The target is an HTH cro/C1-type domain-containing protein from Micrococcales, possibly a single domain of the full protein. Its binding site is mostly helical and mixes aromatic and aliphatic side chains with charged ones.

Target sequence: MERQTTAGEVLRRAREARRESLRQAAAQLEVAPSHLSRLERGEKSASKELLWRAARYYDLRPEDVGAQDVPEDIREILRAHPEIVWELRQRYGQ

The starting design is a helical minibinder of 87 residues: MKELKKLIRDLLRNASNEPERTKLVKDIIALYAAFALGFDVKKVEKDIYEEYKEVYGEKIAEKIIKVFRKLLKNYDLKEVLKVIEEQ

Here is the predicted structure of the unmutated complex.
């Protein structure tokens, strides 16, 4: 039985794989280094916005970091561009 | 931010006219959408690269794709579109 990996563990592994300090990663993720440290150790929950920024920054799938809802600003823009969404579904969907 | 403005300015210099500018913006949105909706971002990126390579050549296409990657990695889409509108 495989142990479930937390969002914090995923973020820590991604940061360490890139050989980034907490300070470097925190600056890119727009959080305090102490806040990132606590998130990585599982002492605090990450906000939805932070999980999405981390997924983009670390080139991870949103589901790999536990990001669930598409951020509202992205949803708003996609609603304004249904042709782009339609094209993506045609070319890359199943 | 100053870095984002520079990236966008450098990107938009590759567009000689409004259709080319519109294509750049559409492709930025498409990459963010592909990421958000769970499509294969690397495949989308590769297809976009090949289109730009055909129009601009390999050197310019590589520069454009590197900018797209930096935008996706480091900036929210709303910020990117706002700066584009200001240019």
């Amino acid at each position: 039985m495989e142990r479930q990996t937390t969002a914090g563990e995923v973020l820590r592994r991604a940061r360490e794989a890139r050989r980034e300090s907490l300070r470097q990663a925190a600056a890119q993720l727009e959080v305090a280094p102490s806040h990132l440290s606590r998130l990585e150790r599982g002492e605090k929950s990450a906000s939805k916005e932070l999980l999405w920024r981390a997924a983009r920054y670390y080139d991870l799938r949103p589901e790999d970091v536990g990001a669930q809802d598409v951020p509202e600003d992205i949803r708003e823009i996609l609603r304004a561009h249904p042709e782009i969404v339609w094209e993506l579904r045609q070319r890359y969907g199943q | 931010m100053k870095e984002l403005k520079k990236l966008i300015r450098d990107l938009l210099r590759n567009a000689s006219n409004e259709p080319e500018r519109t294509k750049l913006v559409k492709d930025i949105i498409a990459l963010y959408a592909a990421f958000a909706l769970g499509f294969d971002v690397k495949k989308v990126e590769k297809d976009i690269y090949e289109e730009y390579k055909e129009v601009y050549g390999e050197k310019i296409a590589e520069k454009i794709i590197k900018v797209f990657r930096k935008l996706l990695k480091n900036y929210d889409l709303k910020e990117v579109l706002k700066v584009i509108e200001e240019q």

All structures and effects described here are computed, and none is measured by experiment. Each round mutates the running best, which is initially the starting design.

Round 1. Compare the D76E variant with the running best: which binds the target more tightly?

Prediction: Neither; they look equivalent. Binder D76, in a loop, forms a salt bridge with target R56 and lies near the like-charged target D73. The longer glutamate loses the bridge and stays near D73, so that bridge seems to contribute little here. D76 stays.

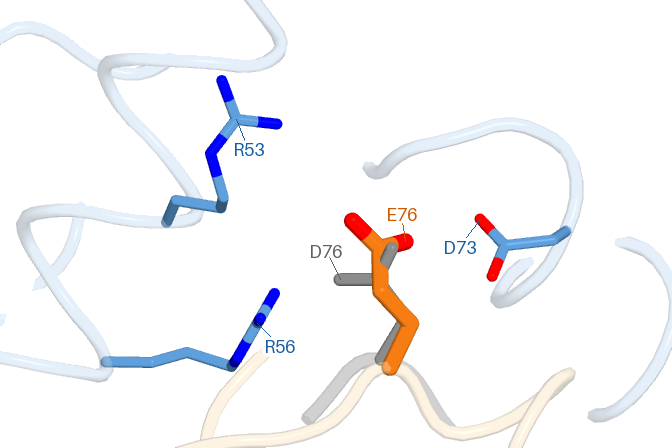
D76E beside target R53, R56 and D73, with the old side chain gray, the new one orange and target residues blue. Each close-up shows one of several predicted models, with close polar atoms joined by dashes; some don't hold up in repeat predictions, and the text doesn't count them.

Round 2. Would you expect F39W with K43W to loosen this binder's hold on the target?

Prediction: Yes, it loosens. The binder's loop residue F39 rests against target L88, R89, Y92 and G93. Tryptophan there loses Y92, while W43 in helix 3 packs on Y92 as the lysine did. Binder L37 also parts from target L78 and V85, and binder V44 from target L88. The bulkier rings may disturb the surrounding packing, though neither can be singled out. Both are dropped.

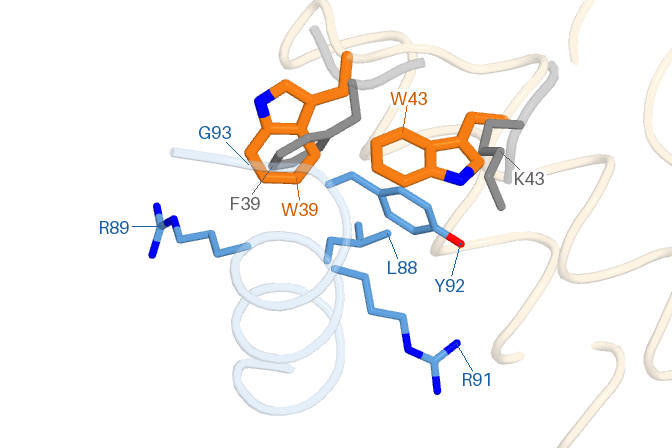
F39W and K43W with target L88, R89, R91, Y92 and G93.

Round 3. Does L72I with K73Y weaken the interaction between the binder and the target?

Prediction: Yes, it weakens the interaction. In binder helix 4, position 72 still touches target R56 and position 73 still touches target Y57, with the tyrosine adding a backbone hydrogen bond to target R53. However, target R56 loses its backbone hydrogen bond with binder Y75 and its salt bridge with binder D76, which now sits near the acidic target E49. The combined disruption of this loop plausibly outweighs the gain, and the pair is discarded.

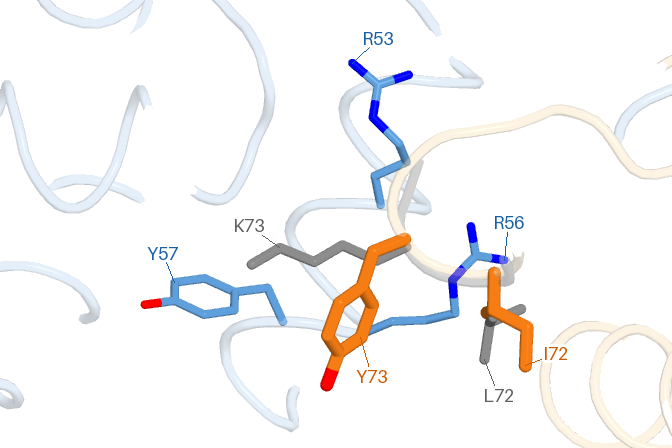
K73Y and L72I with target R53, R56 and Y57, the old binder laid onto the new pose.

Round 4. Compare the F39Y variant with the running best: which holds the target more tightly?

Prediction: Neither has the edge. Tyrosine keeps target L88, Y92 and G93 but gives up R89, and binder L37 and V44 lose touch with target V85 and L88, respectively. A ring of similar size appears to serve, with no evident benefit from the hydroxyl. F39 remains.

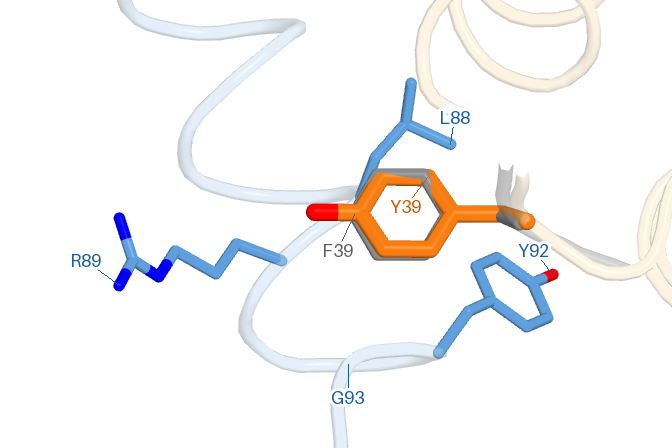
F39Y with target L88, R89, Y92 and G93.

Round 5. Would you expect A33F to loosen the binder's hold?

Prediction: No, the hold is essentially unchanged. A33, in binder helix 2, touches only target L78, whereas phenylalanine also reaches I77, H81, I84 and V85. This largely hydrophobic patch accommodates the ring, and the contacts do not explain why nothing is gained. Alanine is retained.

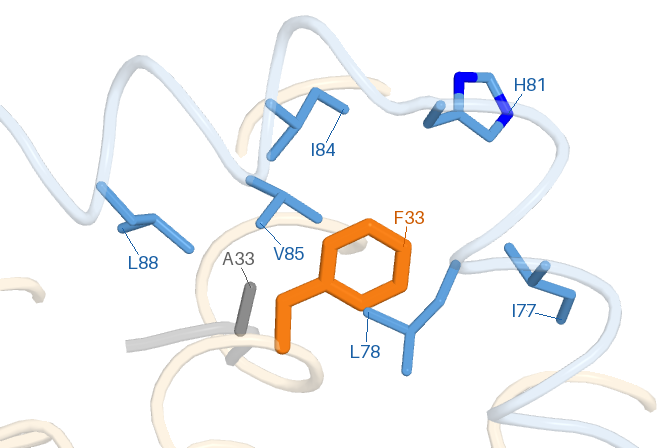
A33F with target I77, L78, H81, I84, V85 and L88.

Round 6. Does K73V weaken the interaction?

Prediction: No, it is essentially unaffected. Valine lies against target Y57 just as lysine does, which suggests that this contact needs only a nonpolar surface and not the charge. K73 stays.

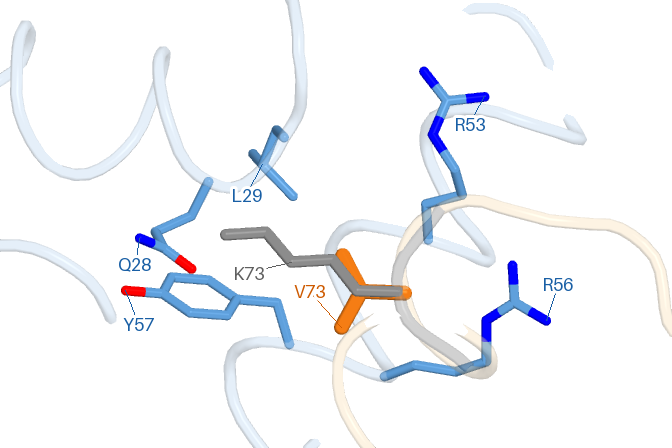
K73V with target Q28, L29, R53, R56 and Y57, the old binder laid onto the new pose.

Round 7. Compare the K6R variant with the running best: which binds more tightly?

Prediction: They look equivalent. Position 6 in binder helix 1 makes no lasting contact with the target as either residue, and the charge is conserved. The mutation is not kept.

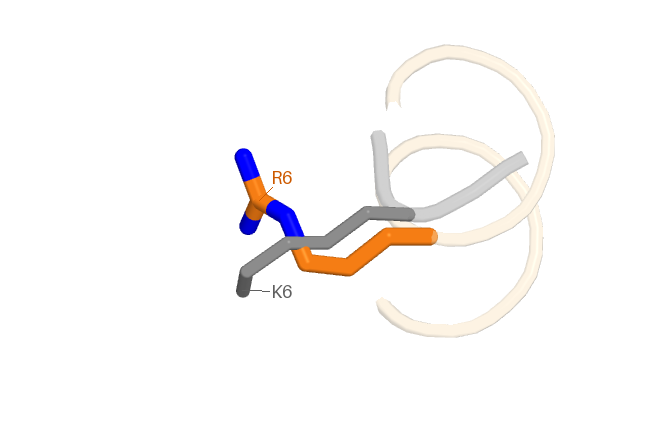
K6R, with no target residue close enough to be drawn.

Round 8. Would you expect E3R with L72F to loosen the binder's hold?

Prediction: No, it tightens it greatly. Binder E3, in helix 1, has no steady contact, while arginine grazes target A27 and Q28. F72 keeps the leucine's packing on target R56 and adds a backbone hydrogen bond to it. Elsewhere, binder Y32 settles against target R56, binder K73 forms a salt bridge with target D59, and binder N74 hydrogen bonds to target Q28, although binder L37 leaves target L78.

An aromatic ring can lie favorably along an arginine, and the charge reversal may suit the nearby acidic target E30. The two mutations are never separated, so the credit belongs to the pair. This design becomes the running best.

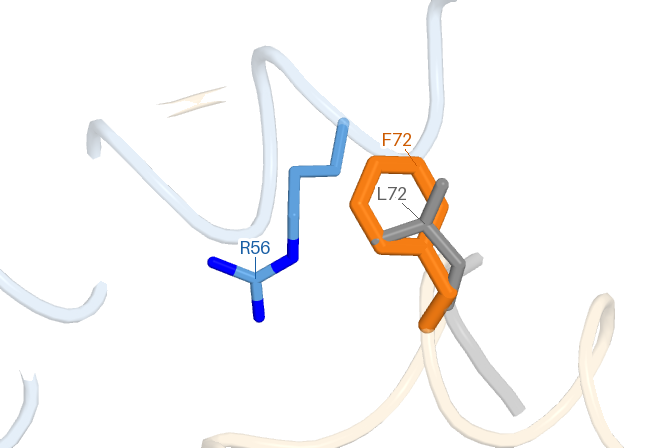
L72F beside target R56.

Round 9. Does E51Q weaken the interaction?

Prediction: Yes, it weakens it. E51, in binder helix 3, forms a salt bridge with target R91, which the neutral glutamine only brushes. Binder D47 picks up a bridge to R91, apparently without making up the loss. Because glutamine is close to glutamate in size, the charge is probably what matters. E51 is retained.

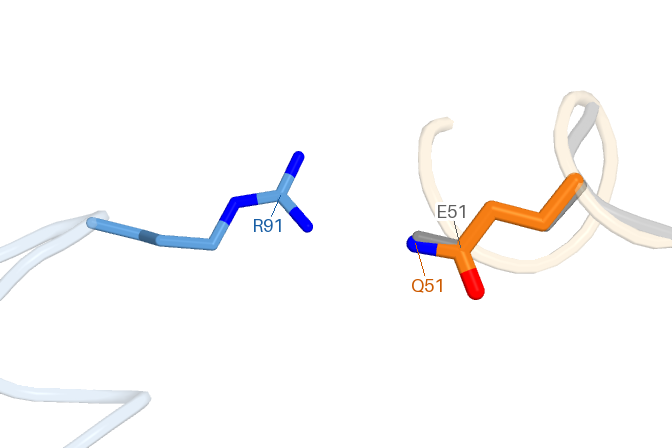
E51Q beside target R91.

Round 10. Compare the variant carrying F35L and F39M with the running best: which binds more tightly?

Prediction: The running best, by a wide margin. F35, in binder helix 2, nestles among target W52, A55, R56, L60, R61 and P62, of which leucine keeps only W52 and P62. Methionine at 39 holds target L88 and R89 but loses Y92 and G93. Binder K73 also leaves target Y57, and binder N74 loses its bond to target Q28. The side chains remain hydrophobic, so the likely problem is the loss of broad, flat rings, though each one's share is unknown. Both phenylalanines stay.

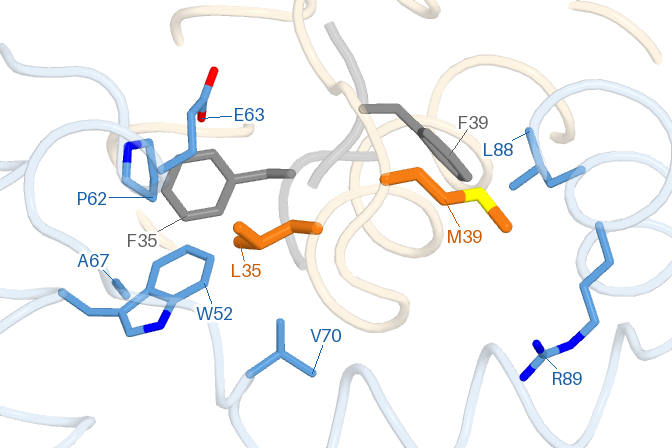
F35L and F39M with target W52, P62, E63, A67, V70, L88 and R89.

Round 11. Would you expect Y56L to loosen the binder's hold?

Prediction: No, the hold is about the same. Binder position 56, in helix 3, has no steady contact with the target before or after, which probably explains the indifference. Tyrosine stays.

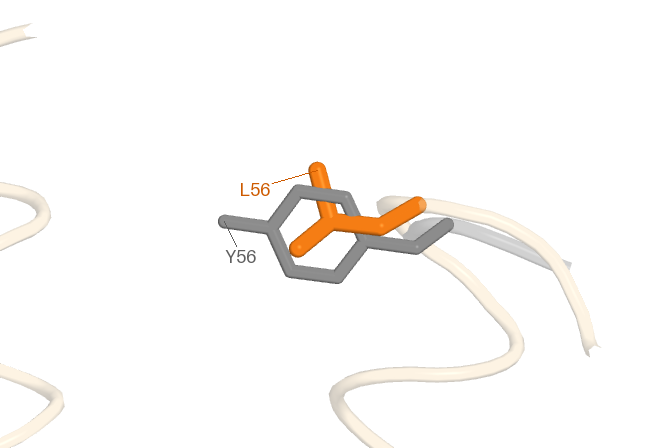
Y56L, with no target residue near enough to be shown.

Round 12. Does F35H with F39W weaken the interaction?

Prediction: Yes, severely. The smaller, more polar histidine keeps target W52, A55 and R56 but loses L60, R61 and P62. W39 keeps all the partners of F39 this time, although binder V44 again loses target L88. That casts suspicion on position 35, but F39W is also part of the weaker pair in round 2 and cannot be cleared. Neither is kept.

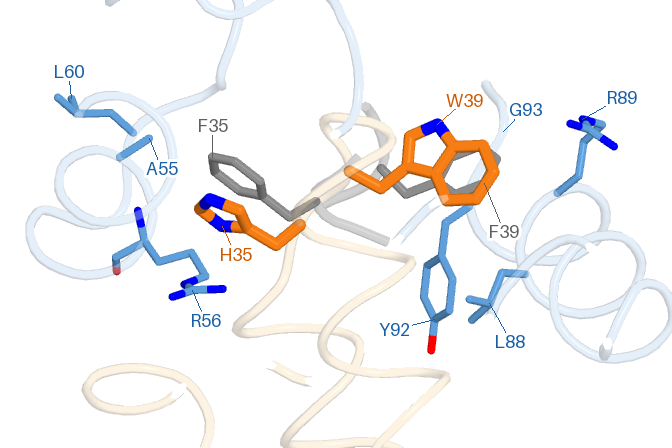
F35H and F39W with target A55, R56, L60, L88, R89, Y92 and G93.

Round 13. Compare the A36Y variant with the running best: which binds more tightly?

Prediction: Neither stands out. A36, in binder helix 2, touches target W52 and V70. Tyrosine adds P71, I74 and a hydrogen bond to R56, and binder L37 regains target L78. Meanwhile binder F35 loses target W52 and binder Y75 loses target E30, so gains and losses may cancel. Alanine remains.

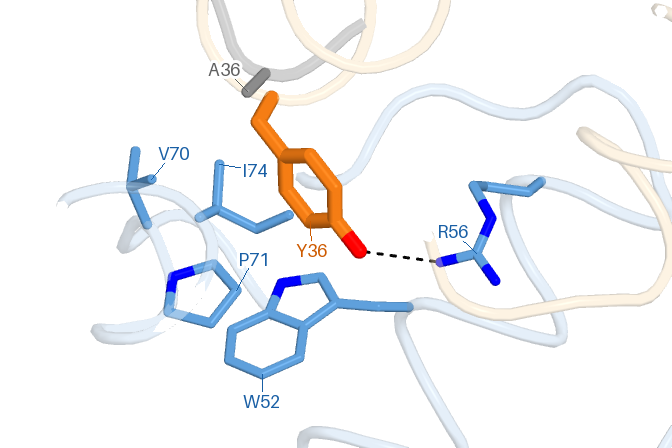
A36Y with target W52, R56, V70, P71 and I74.

Round 14. Would you expect Y75F to loosen the binder's hold?

Prediction: No, it tightens it. Removing the hydroxyl from this binder loop residue costs a hydrogen bond to target E30, but the packing on E30 and the backbone hydrogen bond to target R56 survive. Binder K73 gains a hydrogen bond to the backbone of target R56, and binder N74 packs against target Q28. Perhaps the hydroxyl's bond does not repay the cost of shedding water, and the plain ring lets its neighbors sit better. Y75F joins E3R and L72F in the running best.

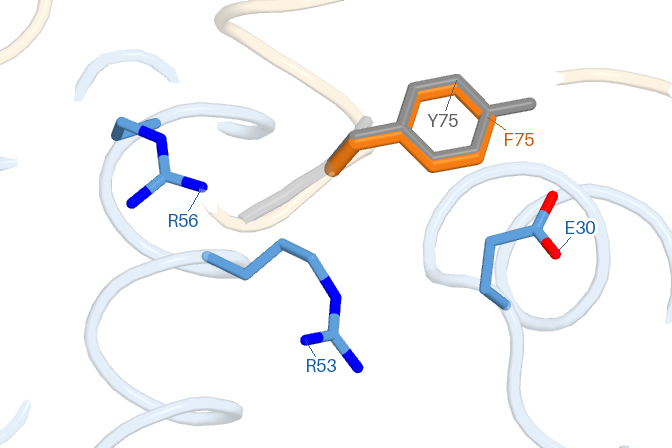
Y75F with target E30, R53 and R56.

Round 15. Does K43R weaken the interaction?

Prediction: No, it is essentially unaffected. Both long, positively charged side chains lie against target Y92, and arginine finds no new partner. K43 stays.

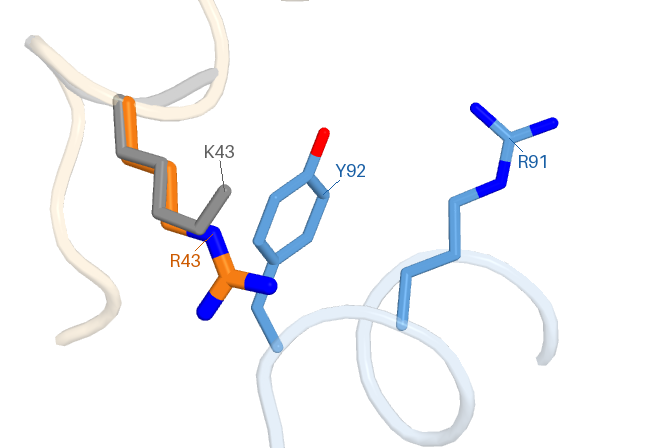
K43R with target R91 and Y92.

Round 16. Compare the variant carrying F35I and D76I with the running best: which binds more tightly?

Prediction: The running best, by far. The variant cannot be placed on the target with confidence, so its contacts are unknown. It gives up the F35 ring that lies on target W52, A55, R56 and P62, and the D76 carboxylate that now bridges target R53 and R56. Either loss could matter, and both mutations are rejected.

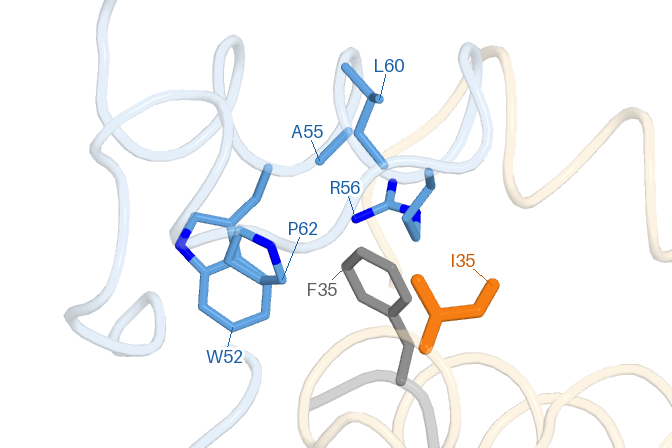
F35I with target W52, A55, R56, L60 and P62, the variant laid onto the earlier design's pose.

The best design overall carries E3R, L72F and Y75F, and is predicted to bind far more tightly than the start, with a confidently modelled interface. In this model, binder R3 hydrogen bonds to target Q28 and the backbone of target A27, and forms a salt bridge with target E30.

Final sequence: MKRLKKLIRDLLRNASNEPERTKLVKDIIALYAAFALGFDVKKVEKDIYEEYKEVYGEKIAEKIIKVFRKLFKNFDLKEVLKVIEEQ

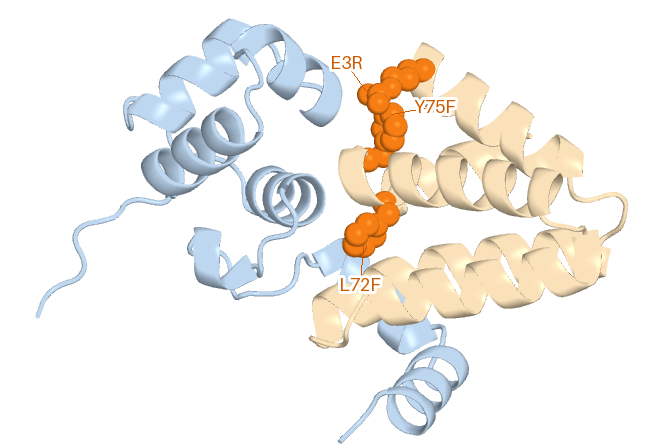
The final complex, with the target pale blue, the binder pale orange and side chains that differ from the start as orange spheres.

The predictions favor a binder with phenylalanine at 35, against target W52, A55, R56 and P62, and phenylalanine or tyrosine at 39, against target L88 and Y92. They favor a negative charge at binder 51 for target R91, arginine at 3 together with phenylalanine at 72 on the side of target Q28 and R56, and phenylalanine over tyrosine at 75. Binder 76 tolerates either acid, 73 accepts valine and 43 accepts arginine, while extra bulk at 33 or 36 brings no clear gain.

The predictions argue against neutralizing binder E51 and against replacing F35, since every variant without it is modelled as far weaker, though always alongside a second mutation. They also disfavor tryptophans at 39 and 43 together, and L72I combined with K73Y.